Designing a minibinder against GlcNAc-PI de-N-acetylase

An arginine stands at the end of a helix in bacterial GlcNAc-PI de-N-acetylase, offering a positive charge and a long flank to pack against. Small residues lie beside it, and a second arginine sits on a nearby loop. This surface is the target for a helical minibinder of 76 residues.

The target sequence is: MESNVELFVDWDAPRKILIFLAHPDDPEFFCGASIAYWCARGHEVVYCLFTKGDKGVNGRVIPPETLKQIREEEQRNAASLLGVRRVRFLDYPDGYLLPSLEARRDAVRIIRQERPDVIVTCDPLNYFPGPNRINHPDHRAAGQIVLDAVFPAAGNPLFFPELIANEGLEPHEVKEVWFSLTRQPNVRLDVTAFWEQKITALRAHRSQIEDMADLEARLRARLAPDSTPEHPRYEEYFYRVVW

The starting binder is: GDEALEELKEFLREALEELLRENPDEDFTNDEFYAEFLEAFGEFLKDHDADEAHDAYREFMRKYADALIEELVSRR

This is the structural model for those sequences.
């Protein structure tokens, strides 16, 4: 298979990047090393998550309202370890996110409030991220909601005019959208220097990780193709849309 | 503002000096220096206003980080 997966190094100016995903821990799992990469280079990174992860199970069931509080704190701790400036939450129920007009309006509100140059979300077309794995419906829904919010809505004053009239939220055009968890990558980052920070941030999600040593071993085994035993390399991959 | 940036500059200089002192034979890449700055910034945040610290860090990385690396590496 011939593929044009371009090495991304950096933008020519500082960027504000909004990581817009479904659940606590999704940012760290999908692109945590890239987030550290961007923060370390002086870009501003903020998160918005559609849910507070109230259906997460790790060995036992925790009451949903208690779990929301735990996972919000874990997410803020993980994000801080990567250099993220701010974490925002919407309160859609975990497992039941739909690409509704309500969710799209909320996403447009966040975009107009935060005014990001770049948005990172999940590929809505990836049903099967690997052998014997089904991509969570909320991951796919989040990607669709965000995509539809970016184009045609956020930059067009005719979409959700009540956000302008009632909240003063002027239109905003996002310059790029990057899709994590994609089977059709066109860009890659060399995140070798930041792979351990990704692992450290993932440790903050204690309520969701049953066997941290096993997880760390699996993450360290996800080597880039040109790695050697003496020089392990790590990459993260995205489908990048620029207009 | 300017006070946070000057404090951050000194904090990151000291972090980088310690890194180089503890690893005198190591040839770090620029990305490894940036990773060290990010970890040190995490410690800086614990004792400073978050918004001011983040603004200072962005300015530091834009204007000062590469020059500091070059200065300290050249002194080895």
């Amino acid at each position: 298979m011939e593929s044009n997966v371009e090495l991304f190094v950096d933008w020519d100016a500082p960027r504000k990047i909004l990581i817009f995903l479904a659940h606590p821990d999704d940012p760290e799992f999908f692109c945590g090393a890239s987030i550290a990469y961007w923060c370390a280079r002086g870009h501003e990174v903020v998160y918005c998550l559609f849910t507070k992860g109230d259906k997460g199970v790790n060995g036992r069931v925790i009451p949903p309202e208690t779990l929301k509080q735990i996972r919000e704190e874990e997410q803020r701790n993980a994000a801080s370890l990567l250099g993220v400036r701010r974490v925002r939450f919407l309160d859609y129920p975990d497992g039941y996110l739909l690409p509704s007009l309500e969710a799209r309006r909320d996403a447009v509100r966040i975009i107009r409030q935060e005014r990001p140059d770049v948005i990172v979300t999940c590929d809505p077309l990836n049903y099967f991220p690997g052998p014997n794995r089904i991509n969570h419906p909320d991951h796919r829904a989040a990607g669709q909601i965000v995509l539809d919010a970016v184009f045609p809505a956020a930059g067009n004053p005719l979409f959700f005019p009540e956000l302008i009239a009632n909240e003063g939220l002027e239109p905003h055009e996002v310059k790029e959208v990057w899709f994590s968890l994609t089977r059709q990558p066109n860009v890659r980052l060399d995140v070798t220097a930041f792979w351990e920070q990704k692992i450290t941030a993932l440790r903050a999600h204690r309520s969701q990780i049953e066997d941290m040593a096993d997880l760390e071993a699996r993450l360290r085994a996800r080597l880039a193709p040109d790695s050697t035993p003496e020089h392990p390399r790590y990459e993260e991959y995205f489908y990048r849309v620029v207009w | 503002g300017d006070e946070a940036l000057e404090e951050l500059k000194e904090f990151l200089r000291e972090a980088l000096e310690e890194l180089l002192r503890e690893n005198p034979d190591e040839d770090f890449t620029n990305d490894e220096f940036y990773a060290e700055f990010l970890e040190a910034f995490g410690e800086f945040l614990k004792d400073h206003d978050a918004d001011e610290a983040h603004d200072a860090y962005r300015e530091f990385m834009r204007k000062y980080a590469d020059a500091l690396i070059e200065e300290l590496v050249s002194r080895r």

Every structure and binding effect here is predicted by computer, not measured. Each step makes substitutions in the template, meaning the best binder so far, and is judged against it.

What happens with E39K and A67D? Binder Glu39, on helix 2, only grazes target Gln197, and Ala67, on binder helix 3, has no lasting contact. The design ranks higher and becomes the template. Neither new side chain holds on to the target, so the contacts do not explain the gain.

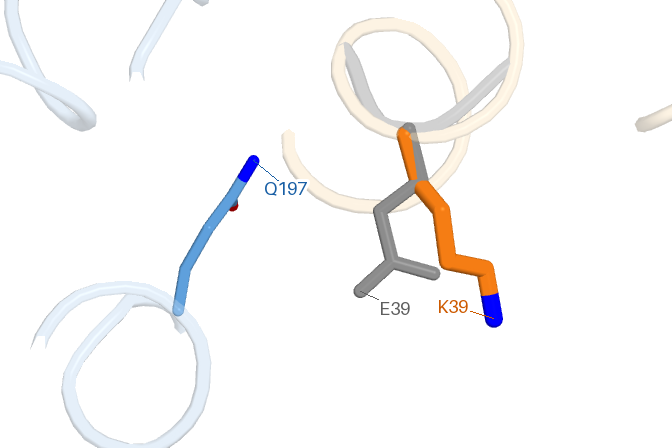
E39K near target Gln197, with the old side chain gray, the new one orange and the target blue. Throughout, dashed lines are the polar contacts of just the one model drawn; the text counts only contacts that most of the models share.

How do D31A and A35Y fare on helix 2? Binder Asp31 forms a salt bridge with target Arg41, and both old residues rest against target Phe194. The modelled interface deteriorates sharply, and the template stays. No reliable pose emerges. Alanine cannot keep the charge pair, and tyrosine may be too bulky for its place.

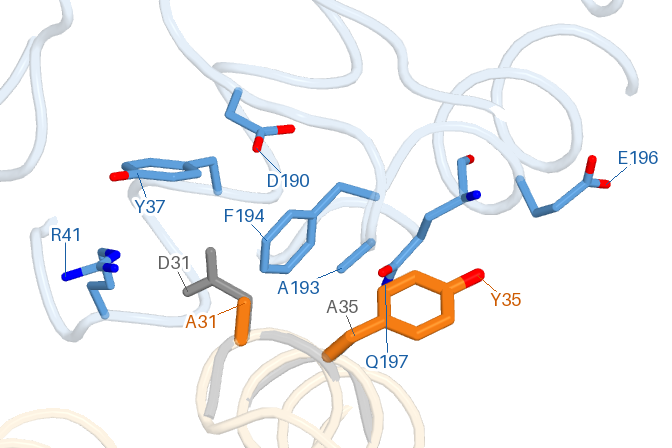
D31A and A35Y overlaid on the template's pose, near target Arg41, Ala193, Phe194 and Gln197.

What about two aromatic rings, L38F and R58Y? Binder Leu38, on helix 2, nestles among target Ala36, Cys39, Ala40 and Leu82. Binder Arg58, on helix 3, pairs with target Glu44 but lies near the like charge of Arg85. This variant ranks far lower and is dropped. The phenylalanine trades target Ala36 for Gly83, while the tyrosine lies against Gly42, Glu44 and Arg85 without a salt bridge. Binder Asp31 leaves target Phe194, and binder Asp51 loses its backbone hydrogen bond to target Arg85, suggesting that the rings shift the helices.

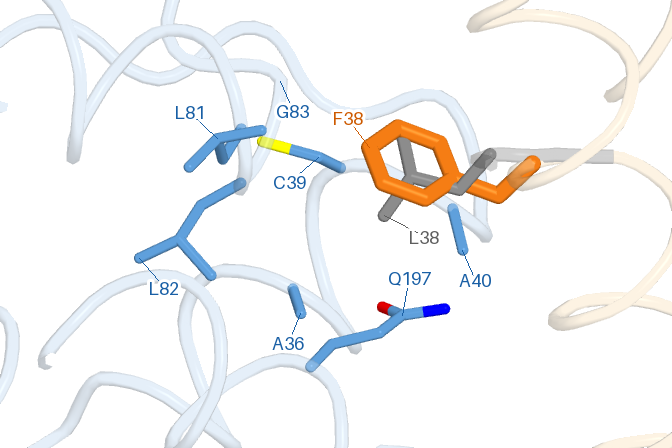
L38F among target Ala36, Cys39, Ala40, Leu82 and Gly83.

Do E36F on helix 2 and A50P on helix 3 make a difference, when neither old residue steadily touches the target? The modelled interaction gets stronger, and both are carried forward. The new residues make no steady contact either, but binder Ala35 gains a backbone hydrogen bond to target Gln197. Perhaps the pair adjusts how the helices sit.

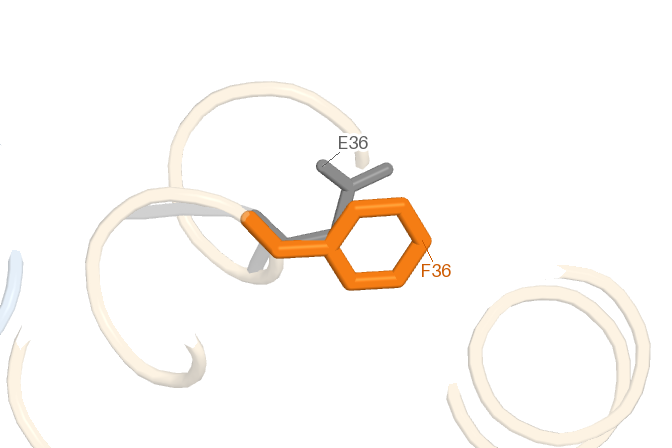
E36F, with no target residue close enough to draw.

Where do L38Y and L45R lead? On helix 2, Leu38 now touches target Ala36, Cys39 and Ala40, while binder Leu45 brushes target Ser80. The pair is expected to reduce affinity greatly and is discarded. The arginine still only brushes Ser80, and the tyrosine meets target Ala40 and Gly83. Contacts with target Phe194, Gln197 and Arg85 are lost elsewhere, as though the ring props the interface open.

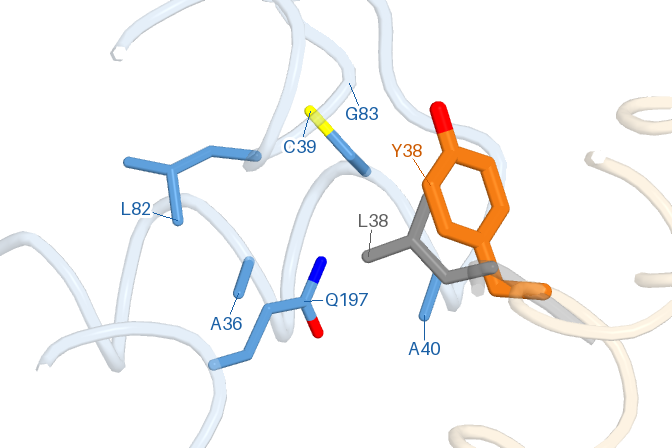
L38Y beside target Ala36, Cys39, Ala40 and Gly83.

How does helix 3 take D55T and Y57E? Its Asp55 forms a salt bridge with target Arg85, and its Tyr57 covers target Ala40 and hydrogen-bonds to that residue's backbone. By the model, the variant is far less likely to bind, so the template stands. It finds no dependable pose, possibly because threonine gives up the charge pair while glutamate puts a charge against a nonpolar patch.

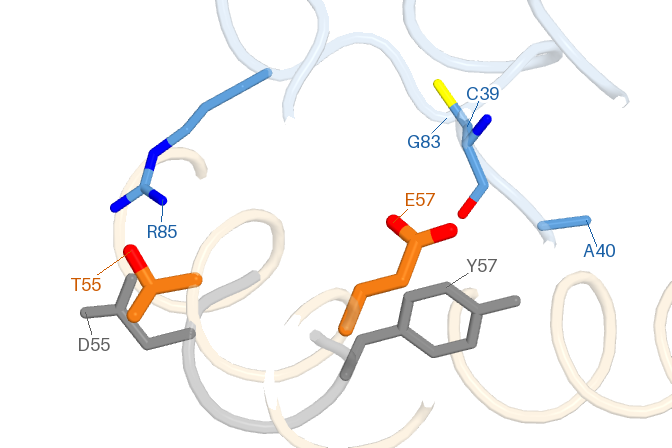
Y57E and D55T overlaid on the template's pose, with target Cys39, Ala40, Gly83 and Arg85.

What follows from L38K and D51E? Binder Leu38 sits against target Ala36, Cys39 and Ala40, and binder Asp51, on helix 3, holds target Arg85 by a salt bridge and a backbone hydrogen bond. The modelled interaction gets much weaker, and neither substitution is kept. The lysine hydrogen-bonds to target Gln197 and the backbone of Leu81 and Leu82, but the glutamate hardly reaches Arg85. Binder His54 and Arg62 gain polar contacts, while its Asp55 and Arg58 lose their salt bridges. The new bonds probably cannot repay burying a charge and disturbing existing pairs.

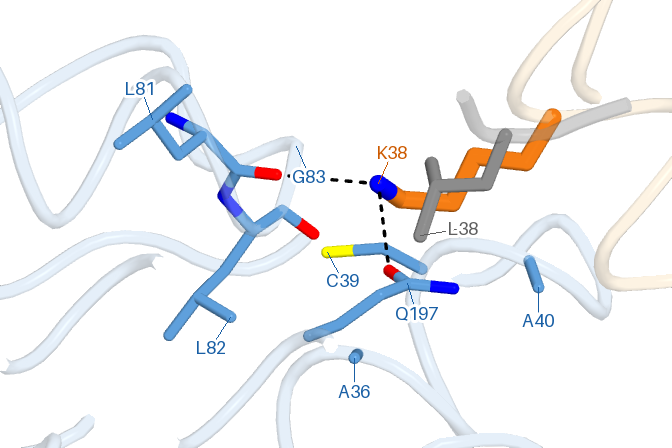
L38K with target Ala40, Leu81, Leu82 and Gln197.

And if the substitutions are E32F and L38A? Binder Glu32, on helix 2, skims target Ala193, and the leucine covers the patch around target Ala40. The design ranks far lower and is set aside. The model cannot place it with confidence; alanine may leave a hollow, though the phenylalanine could also contribute.

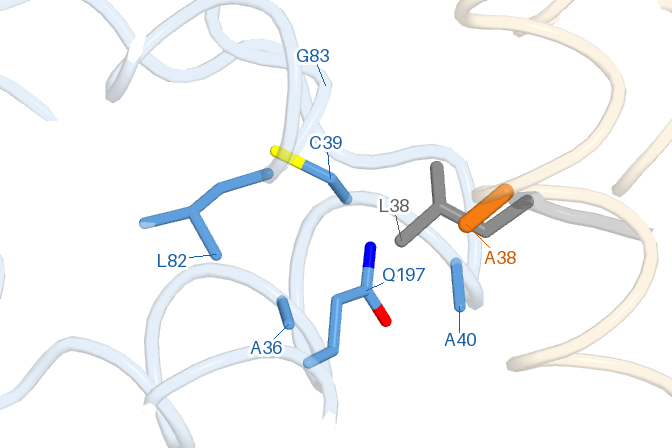
L38A facing target Ala36, Cys39, Ala40 and Leu82.

What do two tryptophans, L38W and Y57W, do? Both old residues lean on target Ala40, the tyrosine also bonding to its backbone. A large reduction in affinity is expected, so the template is unchanged. No convincing pose is found, plausibly because two double rings crowd the same small patch.

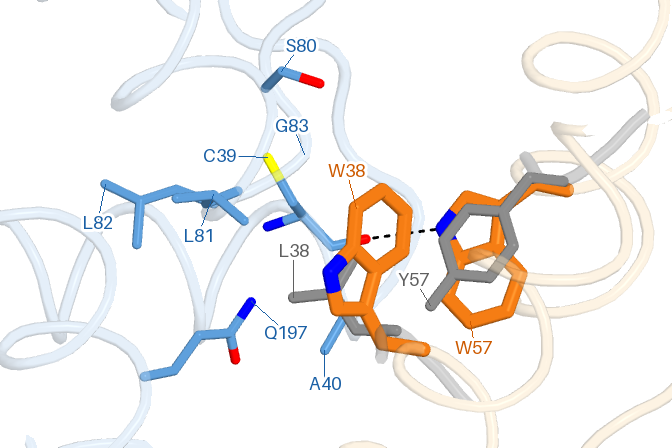
L38W and Y57W around target Cys39, Ala40 and Leu82.

How do R21E and M61R compare? Binder Arg21, on helix 1, has no steady contact, while Met61, on binder helix 3, lies over target Ala40 and Gly42. The ranking is about the same, and the template is retained. The new arginine hydrogen-bonds to the backbone of target Ala40 and lies along Arg41 and Gly42. Repulsion from Arg41 may cancel what the bond adds.

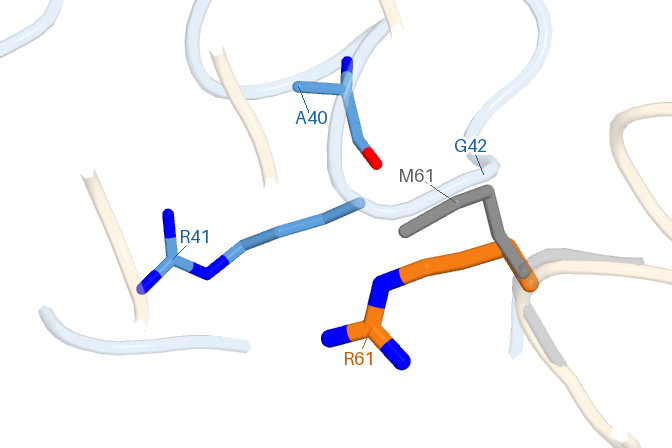
M61R next to target Ala40, Arg41 and Gly42.

What comes of E52R and Y57F on helix 3? Binder Glu52 has no regular partner on the target, whereas Tyr57 has its packing and hydrogen bond at target Ala40. The modelled interface improves, and this design becomes the template. The arginine makes no steady contact, and the phenylalanine just grazes target Cys39, so the hydroxyl appears dispensable. Binder Leu38, Arg58 and Arg62 gain contacts with target Gln197, His43 and Asp10 respectively, the last a salt bridge. In exchange, Leu38 leaves target Cys39, and the hydrogen bond to target Gln197 and salt bridge to Glu44 go. The gain may come from this resettling, and neither substitution can take sole credit.

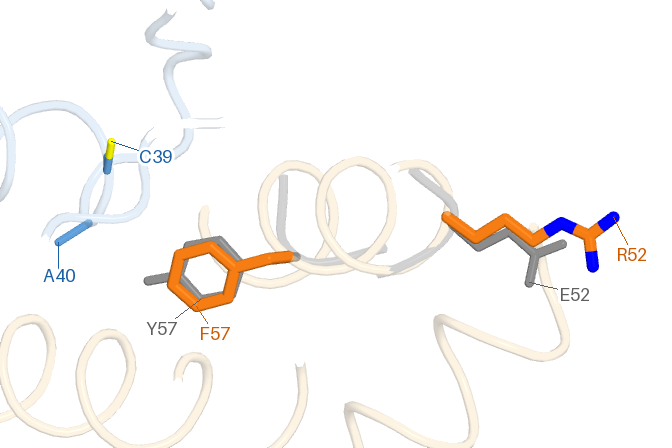
Y57F and E52R, with target Cys39 and Ala40.

How does helix 2 respond to A35P and L38F? Its Ala35 now rests on target Ala193 and Phe194, and its Leu38 on target Ala36, Ala40, Leu82 and Gln197. Binding becomes far less likely, by the model, and the pair is dropped. There is no trustworthy pose. Proline may distort the helix, and the ring may fit poorly.

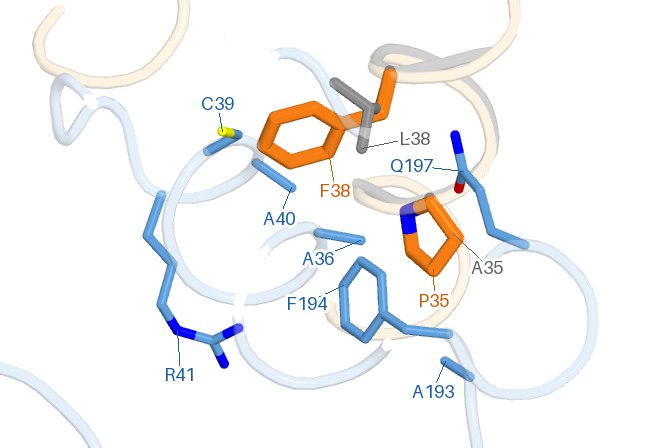
L38F and A35P overlaid on the template's pose, near target Ala36, Ala40, Ala193 and Phe194.

Do L19F on helix 1 and F36H on helix 2 matter, given that neither old residue steadily touches the target? The variant ranks far lower and is not kept. The new residues also lack steady contacts, yet the binder adopts a different pose. Altered packing within the binder is one possible cause.

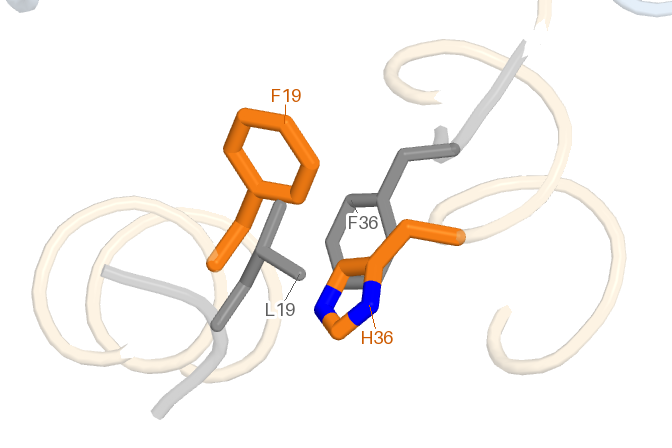
L19F and F36H, with the old binder overlaid on the new pose and no target residue near enough to draw.

What if F36E and D67A restore two starting residues, at binder positions with no lasting target contact? The modelled interaction weakens greatly, and the template holds. Neither restored residue engages the target, and binder Arg58 merely loses its packing against target His43. The contacts explain little, but this step and the previous one both remove binder Phe36.

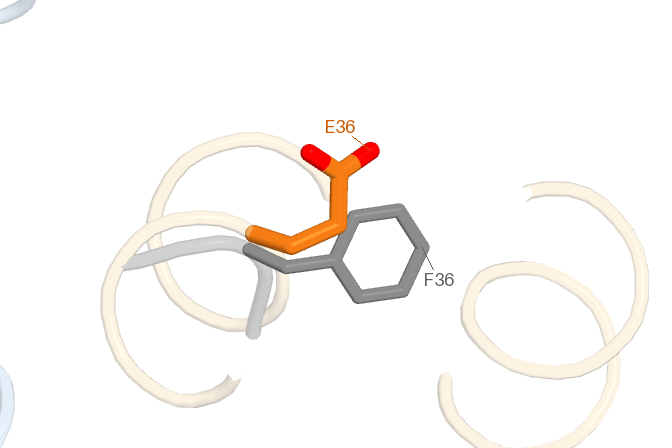
F36E, with no target residue within drawing range.

What is the effect of D31N and Y34W on helix 2? Binder Asp31 pairs with target Arg41 and touches Phe194, while binder Tyr34 lies against that same arginine. The modelled interface deteriorates severely, and the variant is discarded. No pose is reliable. Asparagine keeps the shape of aspartate without its charge, which suggests the salt bridge matters, although tryptophan's bulk may share the blame.

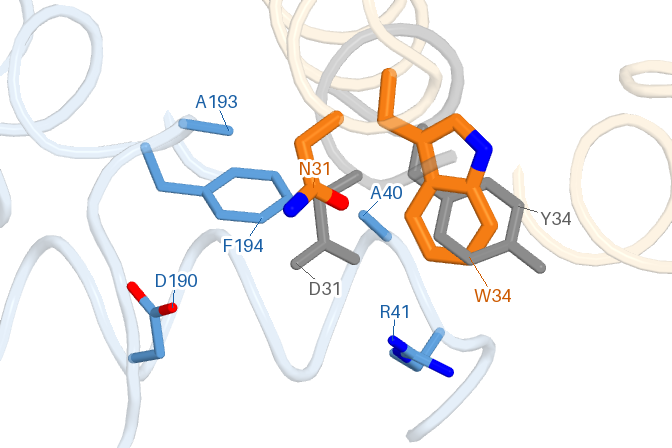
D31N and Y34W near target Ala40, Arg41 and Phe194.

Where do D51Q and F57M leave the design? Binder Asp51 has its two links to target Arg85, and binder Phe57 lightly touches target Cys39. These substitutions are expected to reduce affinity sharply and are not adopted. The model gives no secure placement; losing the charge facing Arg85 is a plausible cause, as is losing the ring.

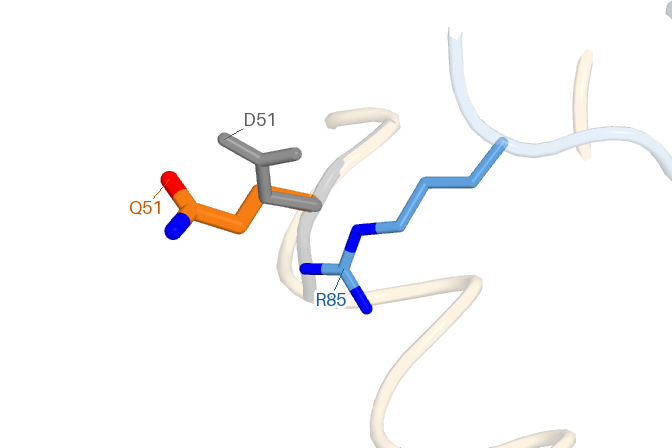
D51Q overlaid on the template's pose, beside target Arg85.

What about D67A and R75E, where neither old residue on helix 3 keeps contact with the target? Predicted binding is essentially unchanged, and the template stays. The new residues make no steady contact either. Since D67A is tolerated here, its earlier pairing with F36E probably suffers from the loss of binder Phe36.

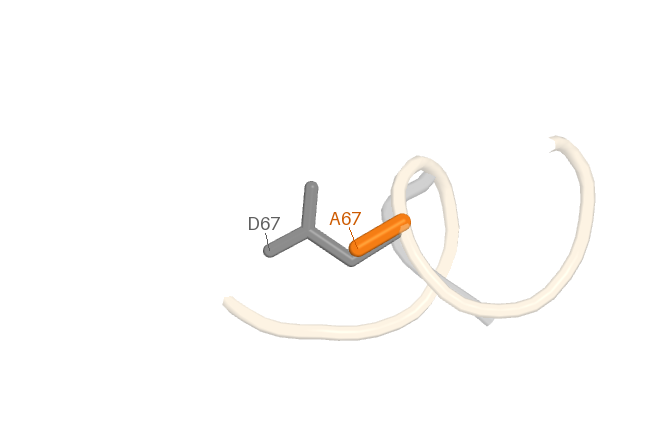
D67A, with no target residue near enough to show.

How do E32Q and L38Y turn out? Binder Glu32 skims target Ala193, and binder Leu38 fits among target Ala36, Ala40, Leu82 and Gln197. The design ranks far lower and is dropped. It has no dependable pose, and the tyrosine is the likelier cause, given how the other replacements of this leucine fare.

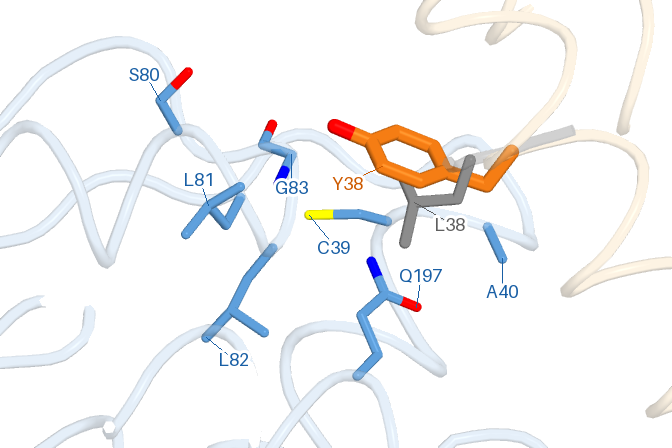
L38Y among target Cys39, Ala40, Leu82 and Gln197.

The best design overall carries E39K, A67D, E36F, A50P, E52R and Y57F. It ranks far higher than the start, and its interface is predicted with confidence.

Its sequence is: GDEALEELKEFLREALEELLRENPDEDFTNDEFYAFFLKAFGEFLKDHDPDRAHDAFREFMRKYADDLIEELVSRR

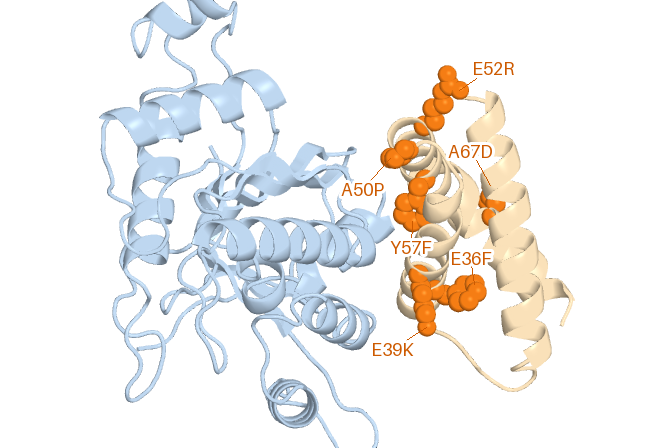
The final complex, with the target pale blue, the binder pale orange and side chains that differ from the start as orange spheres.

So what does this target want? The predictions favor a medium-sized aliphatic side chain, binder Leu38, against target Ala36, Ala40, Leu82 and Gln197, with acids facing both target arginines. Binder Asp31 and Tyr34 meet target Arg41, while binder Asp51, His54 and Asp55 meet target Arg85. The binder's small Ala35 fits against target Ala193 and Phe194, and its Arg58, Met61 and Arg62 cover the target from Ala40 to Glu44, with Arg62 also reaching target Asp10. Phenylalanine suits binder position 57, and apparently position 36 too, despite making no steady target contact there.

The predictions argue against aromatic, charged or tiny residues at binder position 38, bulk or proline at 35, and neutralizing the acids at 31, 51 and 55. Because every substitution comes with a partner, these preferences are inferences, and keeping Leu38 is the best supported.